Shaping a nanobody against a Syf1-like HAT-repeat protein

The target is a protein from Bilateria annotated as containing the N-terminal HAT-repeat domain of a Syf1-like pre-mRNA-splicing factor, and the sequence may cover just one domain.

Target sequence: MCSTMAEEDDLQYEEEILRNPYSVKCWMRYIEFKQSASAHALNLIYERALKELPGSYKLWYAYLKQRRKQVKRRCLTDPAFEEVNNCHERALVFMHKVKLLIRTG

Starting nanobody: QVQLVESGGGSVQAGGSLRLSCAASGNTSNIYVLGWFRQGPGKEREGVASIRWSDGSTYYTDSVKGRFTISQDNAKNTIYLQMNSLKPEDTAMYFCAGFTVERGGGRRPIPDYYWGRGTQVTVSS

Co-folded model of the target and the binder:
Amino acid sequence: MCSTMAEEDDLQYEEEILRNPYSVKCWMRYIEFKQSASAHALNLIYERALKELPGSYKLWYAYLKQRRKQVKRRCLTDPAFEEVNNCHERALVFMHKVKLLIRTG
Amino acid sequence: QVQLVESGGGSVQAGGSLRLSCAASGNTSNIYVLGWFRQGPGKEREGVASIRWSDGSTYYTDSVKGRFTISQDNAKNTIYLQMNSLKPEDTAMYFCAGFTVERGGGRRPIPDYYWGRGTQVTVSS
Repeated sequence: MCSTMAEEDDLQYEEEILRNPYSVKCWMRYIEFKQSASAHALNLIYERALKELPGSYKLWYAYLKQRRKQVKRRCLTDPAFEEVNNCHERALVFMHKVKLLIRTG
Repeated sequence: QVQLVESGGGSVQAGGSLRLSCAASGNTSNIYVLGWFRQGPGKEREGVASIRWSDGSTYYTDSVKGRFTISQDNAKNTIYLQMNSLKPEDTAMYFCAGFTVERGGGRRPIPDYYWGRGTQVTVSS
């Protein structure tokens, strides 16, 4: 399967992510750089970041905000709303799991 | 497609040295960056050192600066990690990894990520 297509300037951000995939700052800089990219490209970067940092409230909050913005003018039965609702449920599960581990660990 | 094969791992006493090698094979003409990563027992994987293929720019994580040196041999499509003054906390599985970029006739680069299987480094006190 082919890798995700990227712009030439992405490569500098991809190099920094390779070195330090656990830095919320690095991911947020990449995301900020890609703000004018397609919704698909931006969502993929968020999903990659959250795979490495599933407990980051900052990343989850920013991602959910972006997903809601992407469906703002759509009808409620549009499959895109279902995707945002599913993303929201995933965020709640991950953030709740982190909270439980902190309390019980 | 690129394959990365690490070698040079082993056991040494604290203060000792090891040299890791990572040979890249396959379609290696498009390598953008290669580097060394490690994962110790019960720890997350972390970047150790990397080298950008085009200009030789290097990166080192703070805990290895002055002790480890990354280098490249373009003729052999190989990178090395010279590890000196080894400490027990350097004990880990060491991985070679990086990405290639294909431009073909297209306008946008396509990064493709590769990871080796790893080589074990054990430093006893």

The site lies at the target's N-terminus and along the helix that follows, where acidic Glu8, Glu14 and Glu15 mingle with greasy Leu11 and Leu18 and basic Arg19. The starting binder, a 125-residue nanobody, meets it with all three CDR loops and some framework. Numbering is sequential along each chain rather than by an antibody scheme, and every swap is in the binder. However plausible they look, the structures and binding effects here are computed, not measured.

1. Consider Val33Ala, Arg103Thr and Ile110Leu. Do they raise, lower or preserve predicted binding? They lower it sharply. In the starting design, Val33 in CDR1 rests on target Glu15, Arg103 in CDR3 forms a salt bridge with target Glu8, and Ile110 has no lasting contact. The variant has no reliable placement on the target. Losing the charge pair and shrinking residue 33 may both hurt, and the starting design stays.

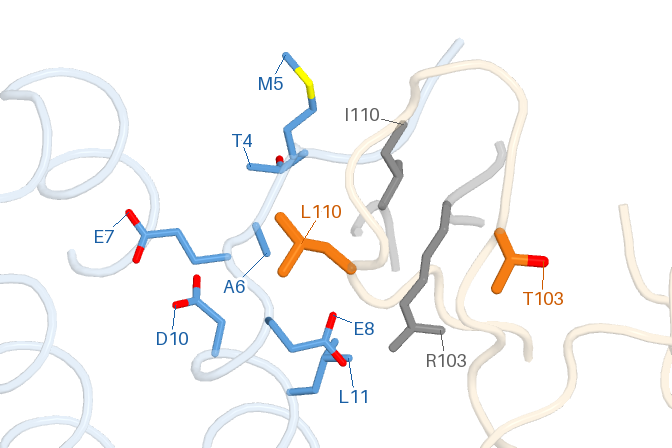
Ile110Leu and Arg103Thr, laid onto the earlier design's pose near target Met5, Glu7 and Glu8, with old side chains gray, new ones orange and target residues blue. These views use one predicted model apiece and draw its polar contacts as dashes; the text follows the consensus of the predictions, so the two can differ.

2. What are Val33Tyr and Pro109Ile likely to do to binding? Likely enhance it. Tyr33 keeps valine's contact with target Glu15, reaches target Leu18 and hydrogen-bonds to target Arg19. In CDR3, Pro109 lay against target Glu7 alone, whereas Ile109 also meets target Ala6 and Leu11 and forms a main-chain hydrogen bond with that alanine. Proline has no backbone NH to donate, so replacing it may help the chains pair. Both swaps are carried forward.

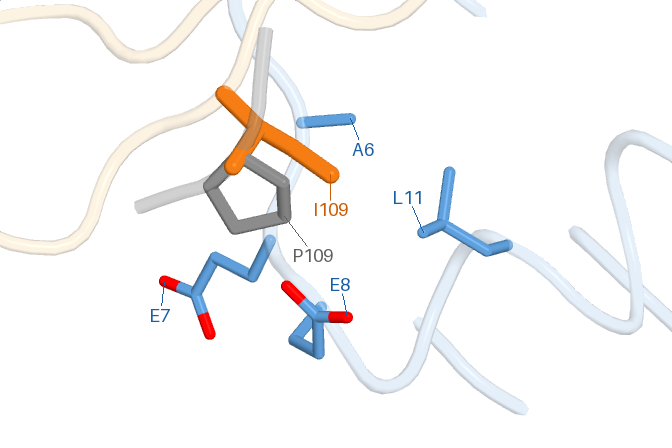
Pro109Ile beside target Ala6, Glu7, Glu8 and Leu11.

3. Is complex formation predicted to be favoured or disfavoured by Tyr32Glu, Arg108Gly and Ile109Met? Strongly disfavoured. Tyr32 in CDR1 and Ile109 both covered target Leu11, while Arg108 leaned on target Met5. The variant cannot be placed with confidence. Glutamate is probably a poor neighbour for a leucine on an acidic helix, and glycine may loosen the loop. None of these swaps is kept.

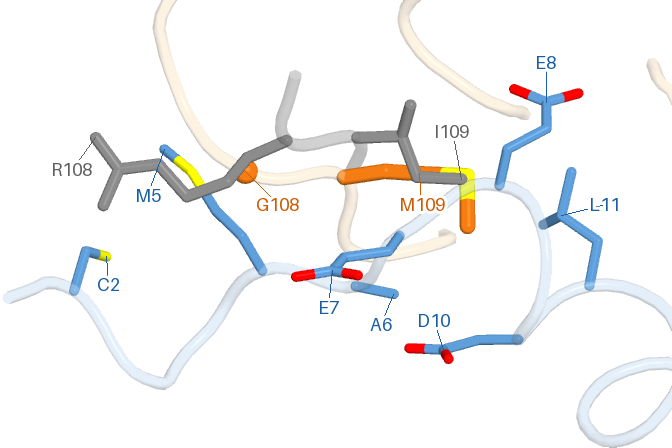
Ile109Met and Arg108Gly, laid onto the earlier design's pose near target Met5, Ala6, Glu7 and Leu11.

4. Is the variant with Arg52Ile and Phe99Tyr a stronger binder? No, it is predicted to be much weaker, and is dropped. Arg52 in CDR2 formed a salt bridge with target Glu15, which isoleucine cannot do. Phe99 in CDR3 sat against target Leu11, Glu14 and Glu15, where an added hydroxyl may not fit. With no dependable model of this complex, either swap could be responsible.

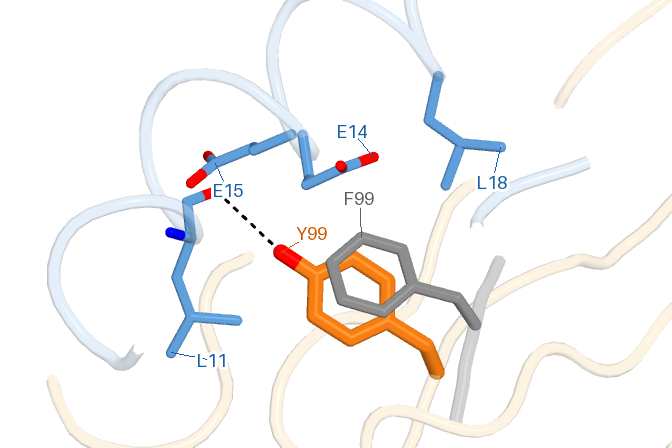
Phe99Tyr beside target Leu11, Glu14, Glu15 and Leu18.

5. If the best design so far acquires Tyr33Trp, Tyr59Pro and Pro111His, which way does binding move? Downward, most likely, so it stays unchanged. Tryptophan lacks the hydroxyl that Tyr33 can offer target Arg19. Proline removes the CDR2 ring of Tyr59 from that same arginine, and histidine puts a polar group where Pro111 in CDR3 touched target Ala6. The variant's position is too uncertain to separate these effects.

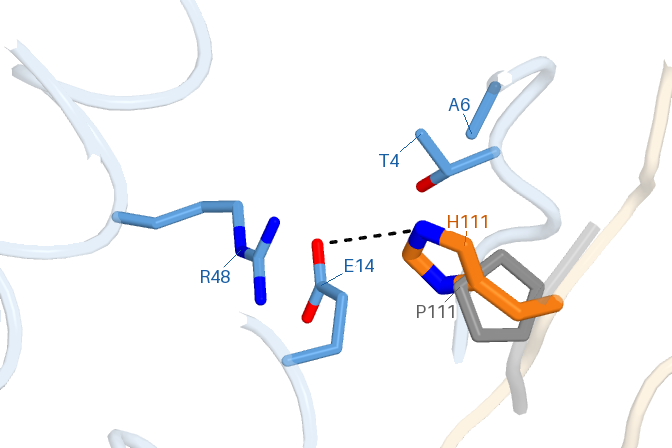
Pro111His near target Thr4, Ala6, Glu14 and Arg48.

6. Consider Tyr32His, Gly104Leu and Ile110Leu. Do they raise, lower or preserve predicted binding? They raise it greatly. His32 stays on target Leu11 and adds a hydrogen bond to target Glu15. In CDR3, Gly104 had no persistent contact, but Leu104 settles on target Met5, which residue 110 touches both before and after. Leucine and methionine make natural hydrophobic partners. The binder's Arg107 also gains a main-chain hydrogen bond with target Glu8, though Val101 and Trp115 lose contacts. All three swaps are adopted, with the credit undivided.

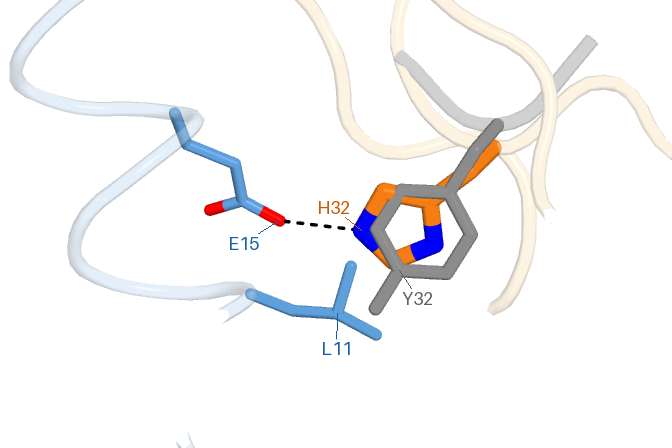
Tyr32His beside target Leu11 and Glu15.

7. What are Tyr33Asn, Val101Ile and Pro111Asn likely to do to binding? Likely diminish it severely. Tyr33 spanned target Glu15, Leu18 and Arg19, a reach asparagine probably cannot match. Val101 in CDR3 only grazed target Leu11, and Pro111 rested on target Ala6. No convincing arrangement emerges for the variant, so the cost of its two small polar residues remains an inference. The swaps are discarded.

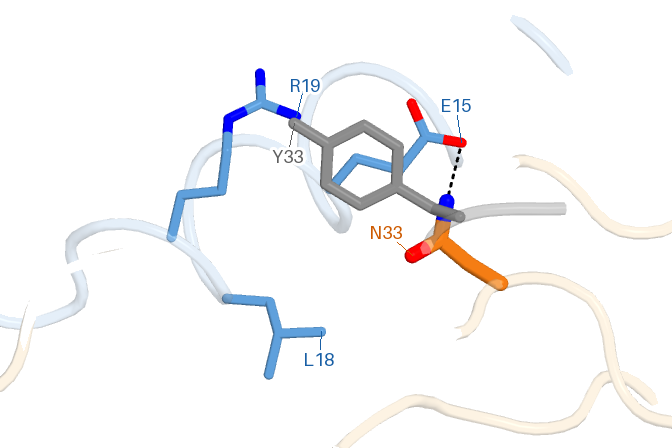
Tyr33Asn beside target Glu15, Leu18 and Arg19.

8. Is complex formation predicted to be favoured or disfavoured by Leu104Ile, Ile109Val and Pro111Thr? Heavily disfavoured, and they are left behind. Ile104 loses leucine's hold on target Met5. Val109 touches that methionine instead, giving up the main-chain bond to target Ala6 and the packing from there to target Leu11. Thr111 leaves target Ala6 and merely brushes target Met5. Even conservative swaps seem able to unseat this loop.

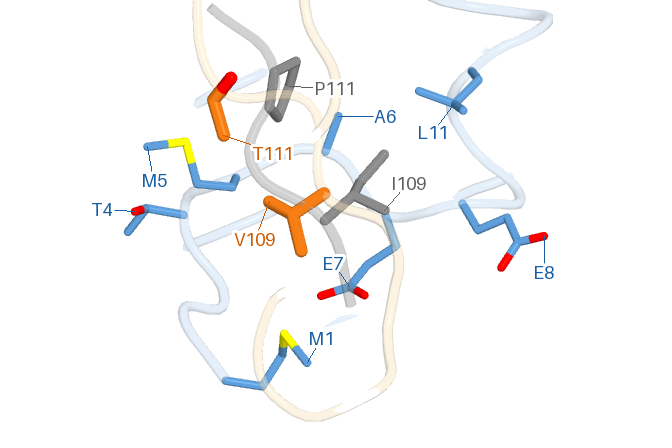
Ile109Val and Pro111Thr near target Met5, Ala6, Glu7 and Leu11.

9. Is the variant with Tyr33Arg and Leu104Phe a stronger binder? No, it is predicted to bind about as well. Arg33 trades tyrosine's contacts with target Leu18 and Arg19 for a salt bridge to target Glu15, while the binder's His32 loses its hydrogen bond to that glutamate. Phe104 covers target Met5 as leucine did. Gains and losses may cancel, and the best design so far keeps Tyr33 and Leu104.

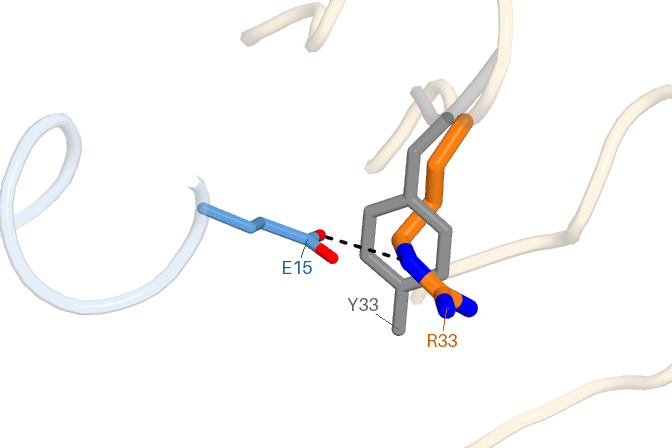
Tyr33Arg beside target Glu15, with the old binder laid onto the new pose.

10. If the best design so far acquires Tyr33Lys and Phe99His, which way does binding move? Steeply downward, most likely, so neither is retained. The two original rings lay on target Glu15 and Leu18, with Phe99 also covering target Leu11 and Glu14. The variant finds no trustworthy fit. Since a positive charge at 33 was tolerated in round 9, suspicion falls on the smaller, more polar His99, although lysine need not behave like arginine.

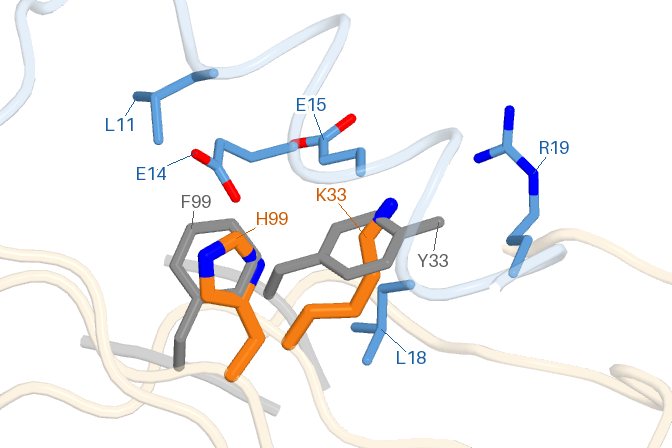
Tyr33Lys and Phe99His beside target Leu11, Glu14, Glu15, Leu18 and Arg19.

11. Consider Tyr33Val, Asp112Tyr and Tyr113Phe. Do they raise, lower or preserve predicted binding? They lower it, and are set aside. Val33 only skims target Leu18 and loses the hydrogen bond to target Arg19. In CDR3, Phe113 lacks tyrosine's hydroxyl, and the hydrogen bond to target Glu14 disappears. Tyr112 presses on target Ser3, which aspartate hardly reached, and the binder's Pro111 gains a backbone hydrogen bond there, but this apparently does not compensate.

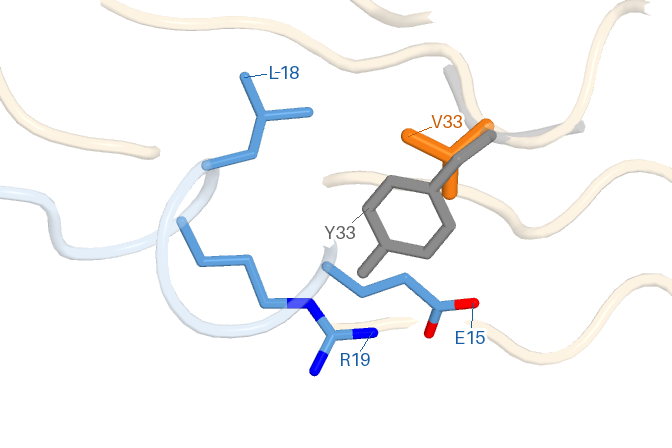
Tyr33Val beside target Glu15, Leu18 and Arg19.

12. What are Tyr33Thr and Asp112Asn likely to do to binding? Likely diminish it a great deal. Thr33 hydrogen-bonds to target Glu15 and still touches target Leu18, but lets go of target Arg19. Asn112 loses aspartate's faint contact with target Met1 and Ser3, and the binder's Leu110 slips off target Met5. These modest changes do not fully explain so large a drop. Neither swap is kept.

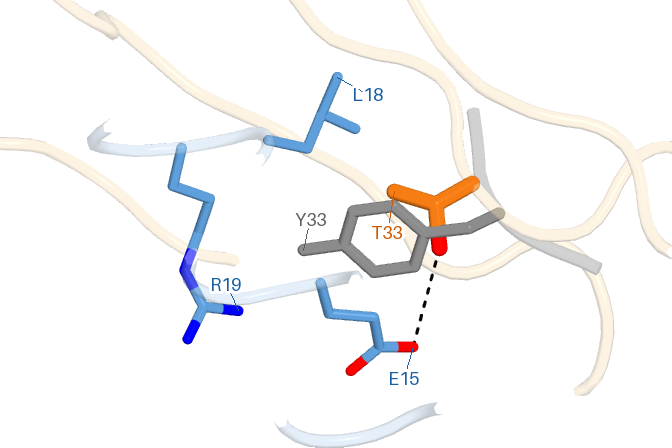
Tyr33Thr beside target Glu15, Leu18 and Arg19.

13. Is complex formation predicted to be favoured or disfavoured by Tyr33Ala and Phe99Tyr? Strongly disfavoured, so both are rejected. Alanine removes the ring that stretched from target Glu15 to Arg19, and tyrosine adds a hydroxyl where Phe99 lay between target Leu11 and Leu18. The resulting placement is unreliable. Phe99Tyr has now fared badly with different partners, which suggests, without proving, that this spot prefers a nonpolar ring.

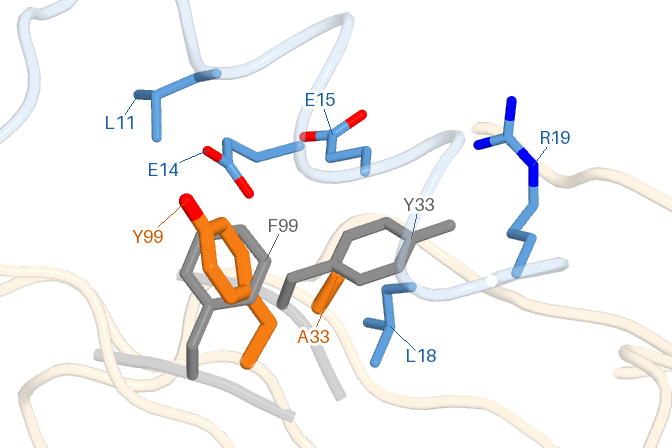
Phe99Tyr and Tyr33Ala beside target Leu11, Glu14, Glu15, Leu18 and Arg19.

14. Is the variant with His32Tyr, Pro111Ile and Asp112Thr a stronger binder? Yes, it is predicted to be stronger. Tyr32 keeps target Leu11 but gives up the hydrogen bond to target Glu15, so that bond appears dispensable. Ile111 extends proline's contact with target Ala6 to target Leu11 and Glu14, and pairs its backbone with target Thr4. Thr112 firms up aspartate's glancing contacts, resting on target Met1 and hydrogen-bonding to target Ser3. The binder's Tyr113 also pairs its backbone with target Cys2. Isoleucine and threonine favour extended chains, which may help CDR3 lie along the target as a strand. This becomes the best design so far.

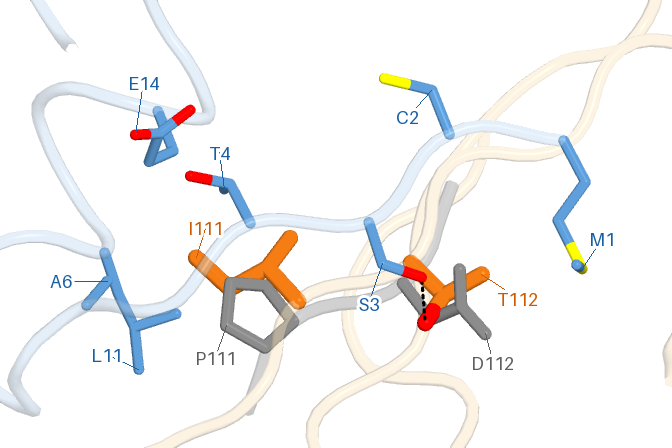
Pro111Ile and Asp112Thr along target Met1 to Thr4, Ala6, Leu11 and Glu14.

15. If the best design so far acquires Ile111Thr and Tyr113Arg, which way does binding move? Far downward, most likely, so it stands as it is. Thr111 keeps none of isoleucine's contacts, including the main-chain bond to target Thr4. Arg113 forms a salt bridge with target Glu14, but loses target Cys2 and Leu18 and sits near the like-charged target Arg48. The new charge pair seems a poor exchange for strand pairing and packing.

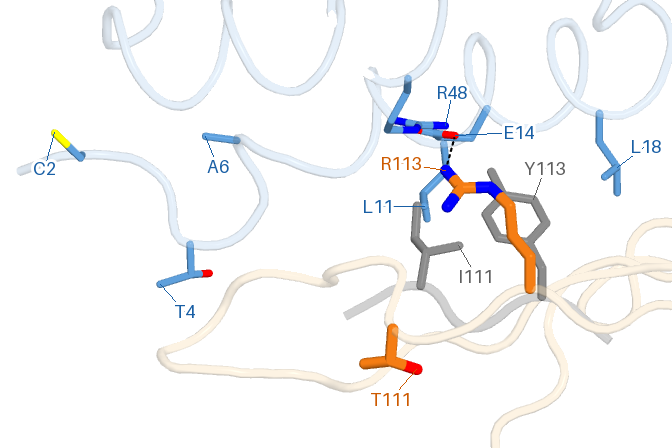
Tyr113Arg and Ile111Thr near target Cys2, Thr4, Glu14, Leu18 and Arg48.

16. Consider Ile111Asn and Thr112Tyr. Do they raise, lower or preserve predicted binding? They lower it markedly, and are not adopted. Neither new residue holds on to the target, so the bonds to target Ser3 and Thr4 vanish, as does residue 111's packing on target Ala6 and Leu11. The binder's Arg103 and Leu104 also lose their salt bridge and methionine contact, respectively. This short stretch probably steadies much of CDR3.

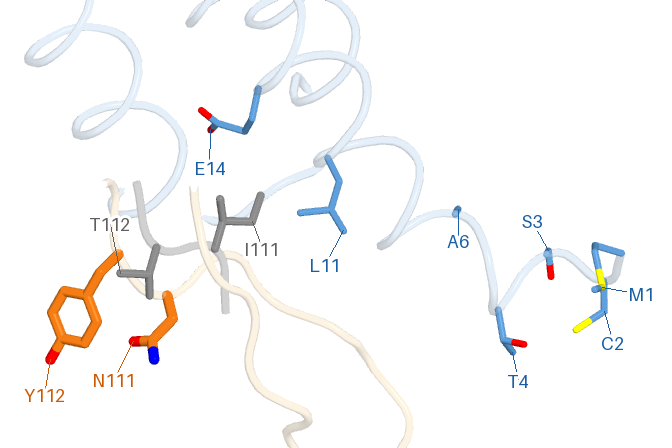
Ile111Asn and Thr112Tyr near target Met1 to Thr4, Ala6 and Leu11.

17. What are Ile111Gly, Thr112Ala and Tyr113Arg likely to do to binding? Likely diminish it substantially. Gly111 and Ala112 no longer engage the target's N-terminal strand, and the binder shifts position. Arg113 again trades tyrosine's contacts for a salt bridge with target Glu14, close to target Arg48. Backbone atoms alone seem unable to maintain the pairing without suitable side chains. These swaps are dropped.

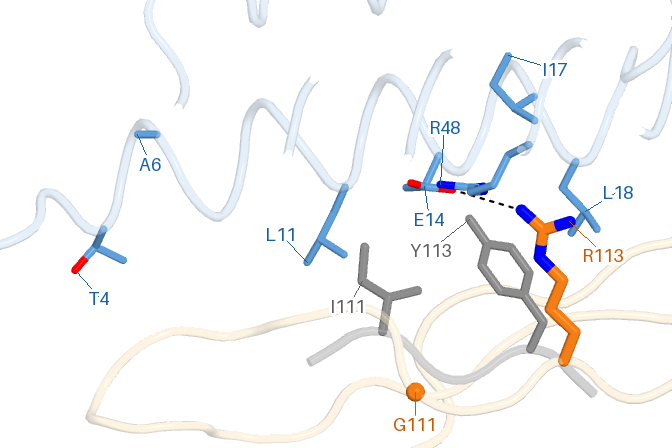
Tyr113Arg and Ile111Gly near target Thr4, Ala6, Leu11, Glu14 and Arg48.

The best design overall comes from round 14. It carries Val33Tyr, Gly104Leu, Pro109Ile, Ile110Leu, Pro111Ile and Asp112Thr, with residue 32 back to tyrosine. It is predicted to bind far better than the start, with a confidently modelled interface.

Final nanobody: QVQLVESGGGSVQAGGSLRLSCAASGNTSNIYYLGWFRQGPGKEREGVASIRWSDGSTYYTDSVKGRFTISQDNAKNTIYLQMNSLKPEDTAMYFCAGFTVERLGGRRILITYYWGRGTQVTVSS

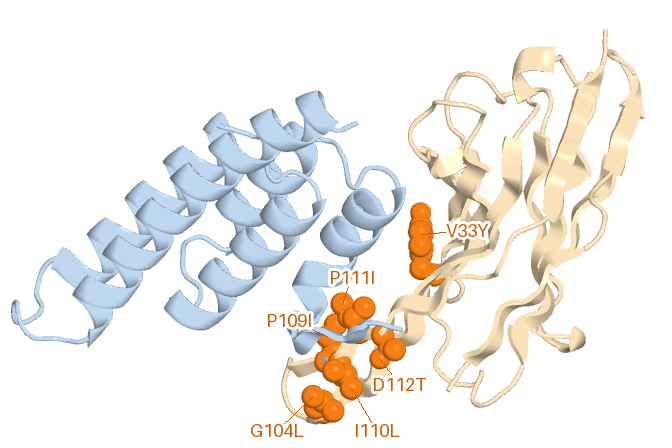
The whole final complex, with the target pale blue, the binder pale orange and side chains that differ from the start as orange spheres.

The predictions favour a binder whose CDR3 pairs with the target's N-terminal strand, with binder residues 109, 111 and 113 bonding to the backbone of target Ala6, Thr4 and Cys2. They favour isoleucine at 109 and 111 to pack on target Ala6 and Leu11, threonine at 112 for target Ser3, and tyrosine at 113 for target Glu14 and Leu18. Hydrophobic side chains at 104 and 110 cover target Met5, with leucine or phenylalanine serving at 104.

Against the helix, the favoured binder has Phe99 across the target's leucines, tyrosine or histidine at 32, and a long side chain at 33, where tyrosine reaches target Arg19 and arginine appears tolerable. Its Arg52, Arg103 and Arg107 pair with target Glu15, Glu8 and Asp9. Because swaps always came in groups, the cautions are inferences: avoid short side chains at 33, added polarity at 99, polar residues or glycine at 111, loss of the binder's salt bridges, and a positive charge at 113 beside target Arg48.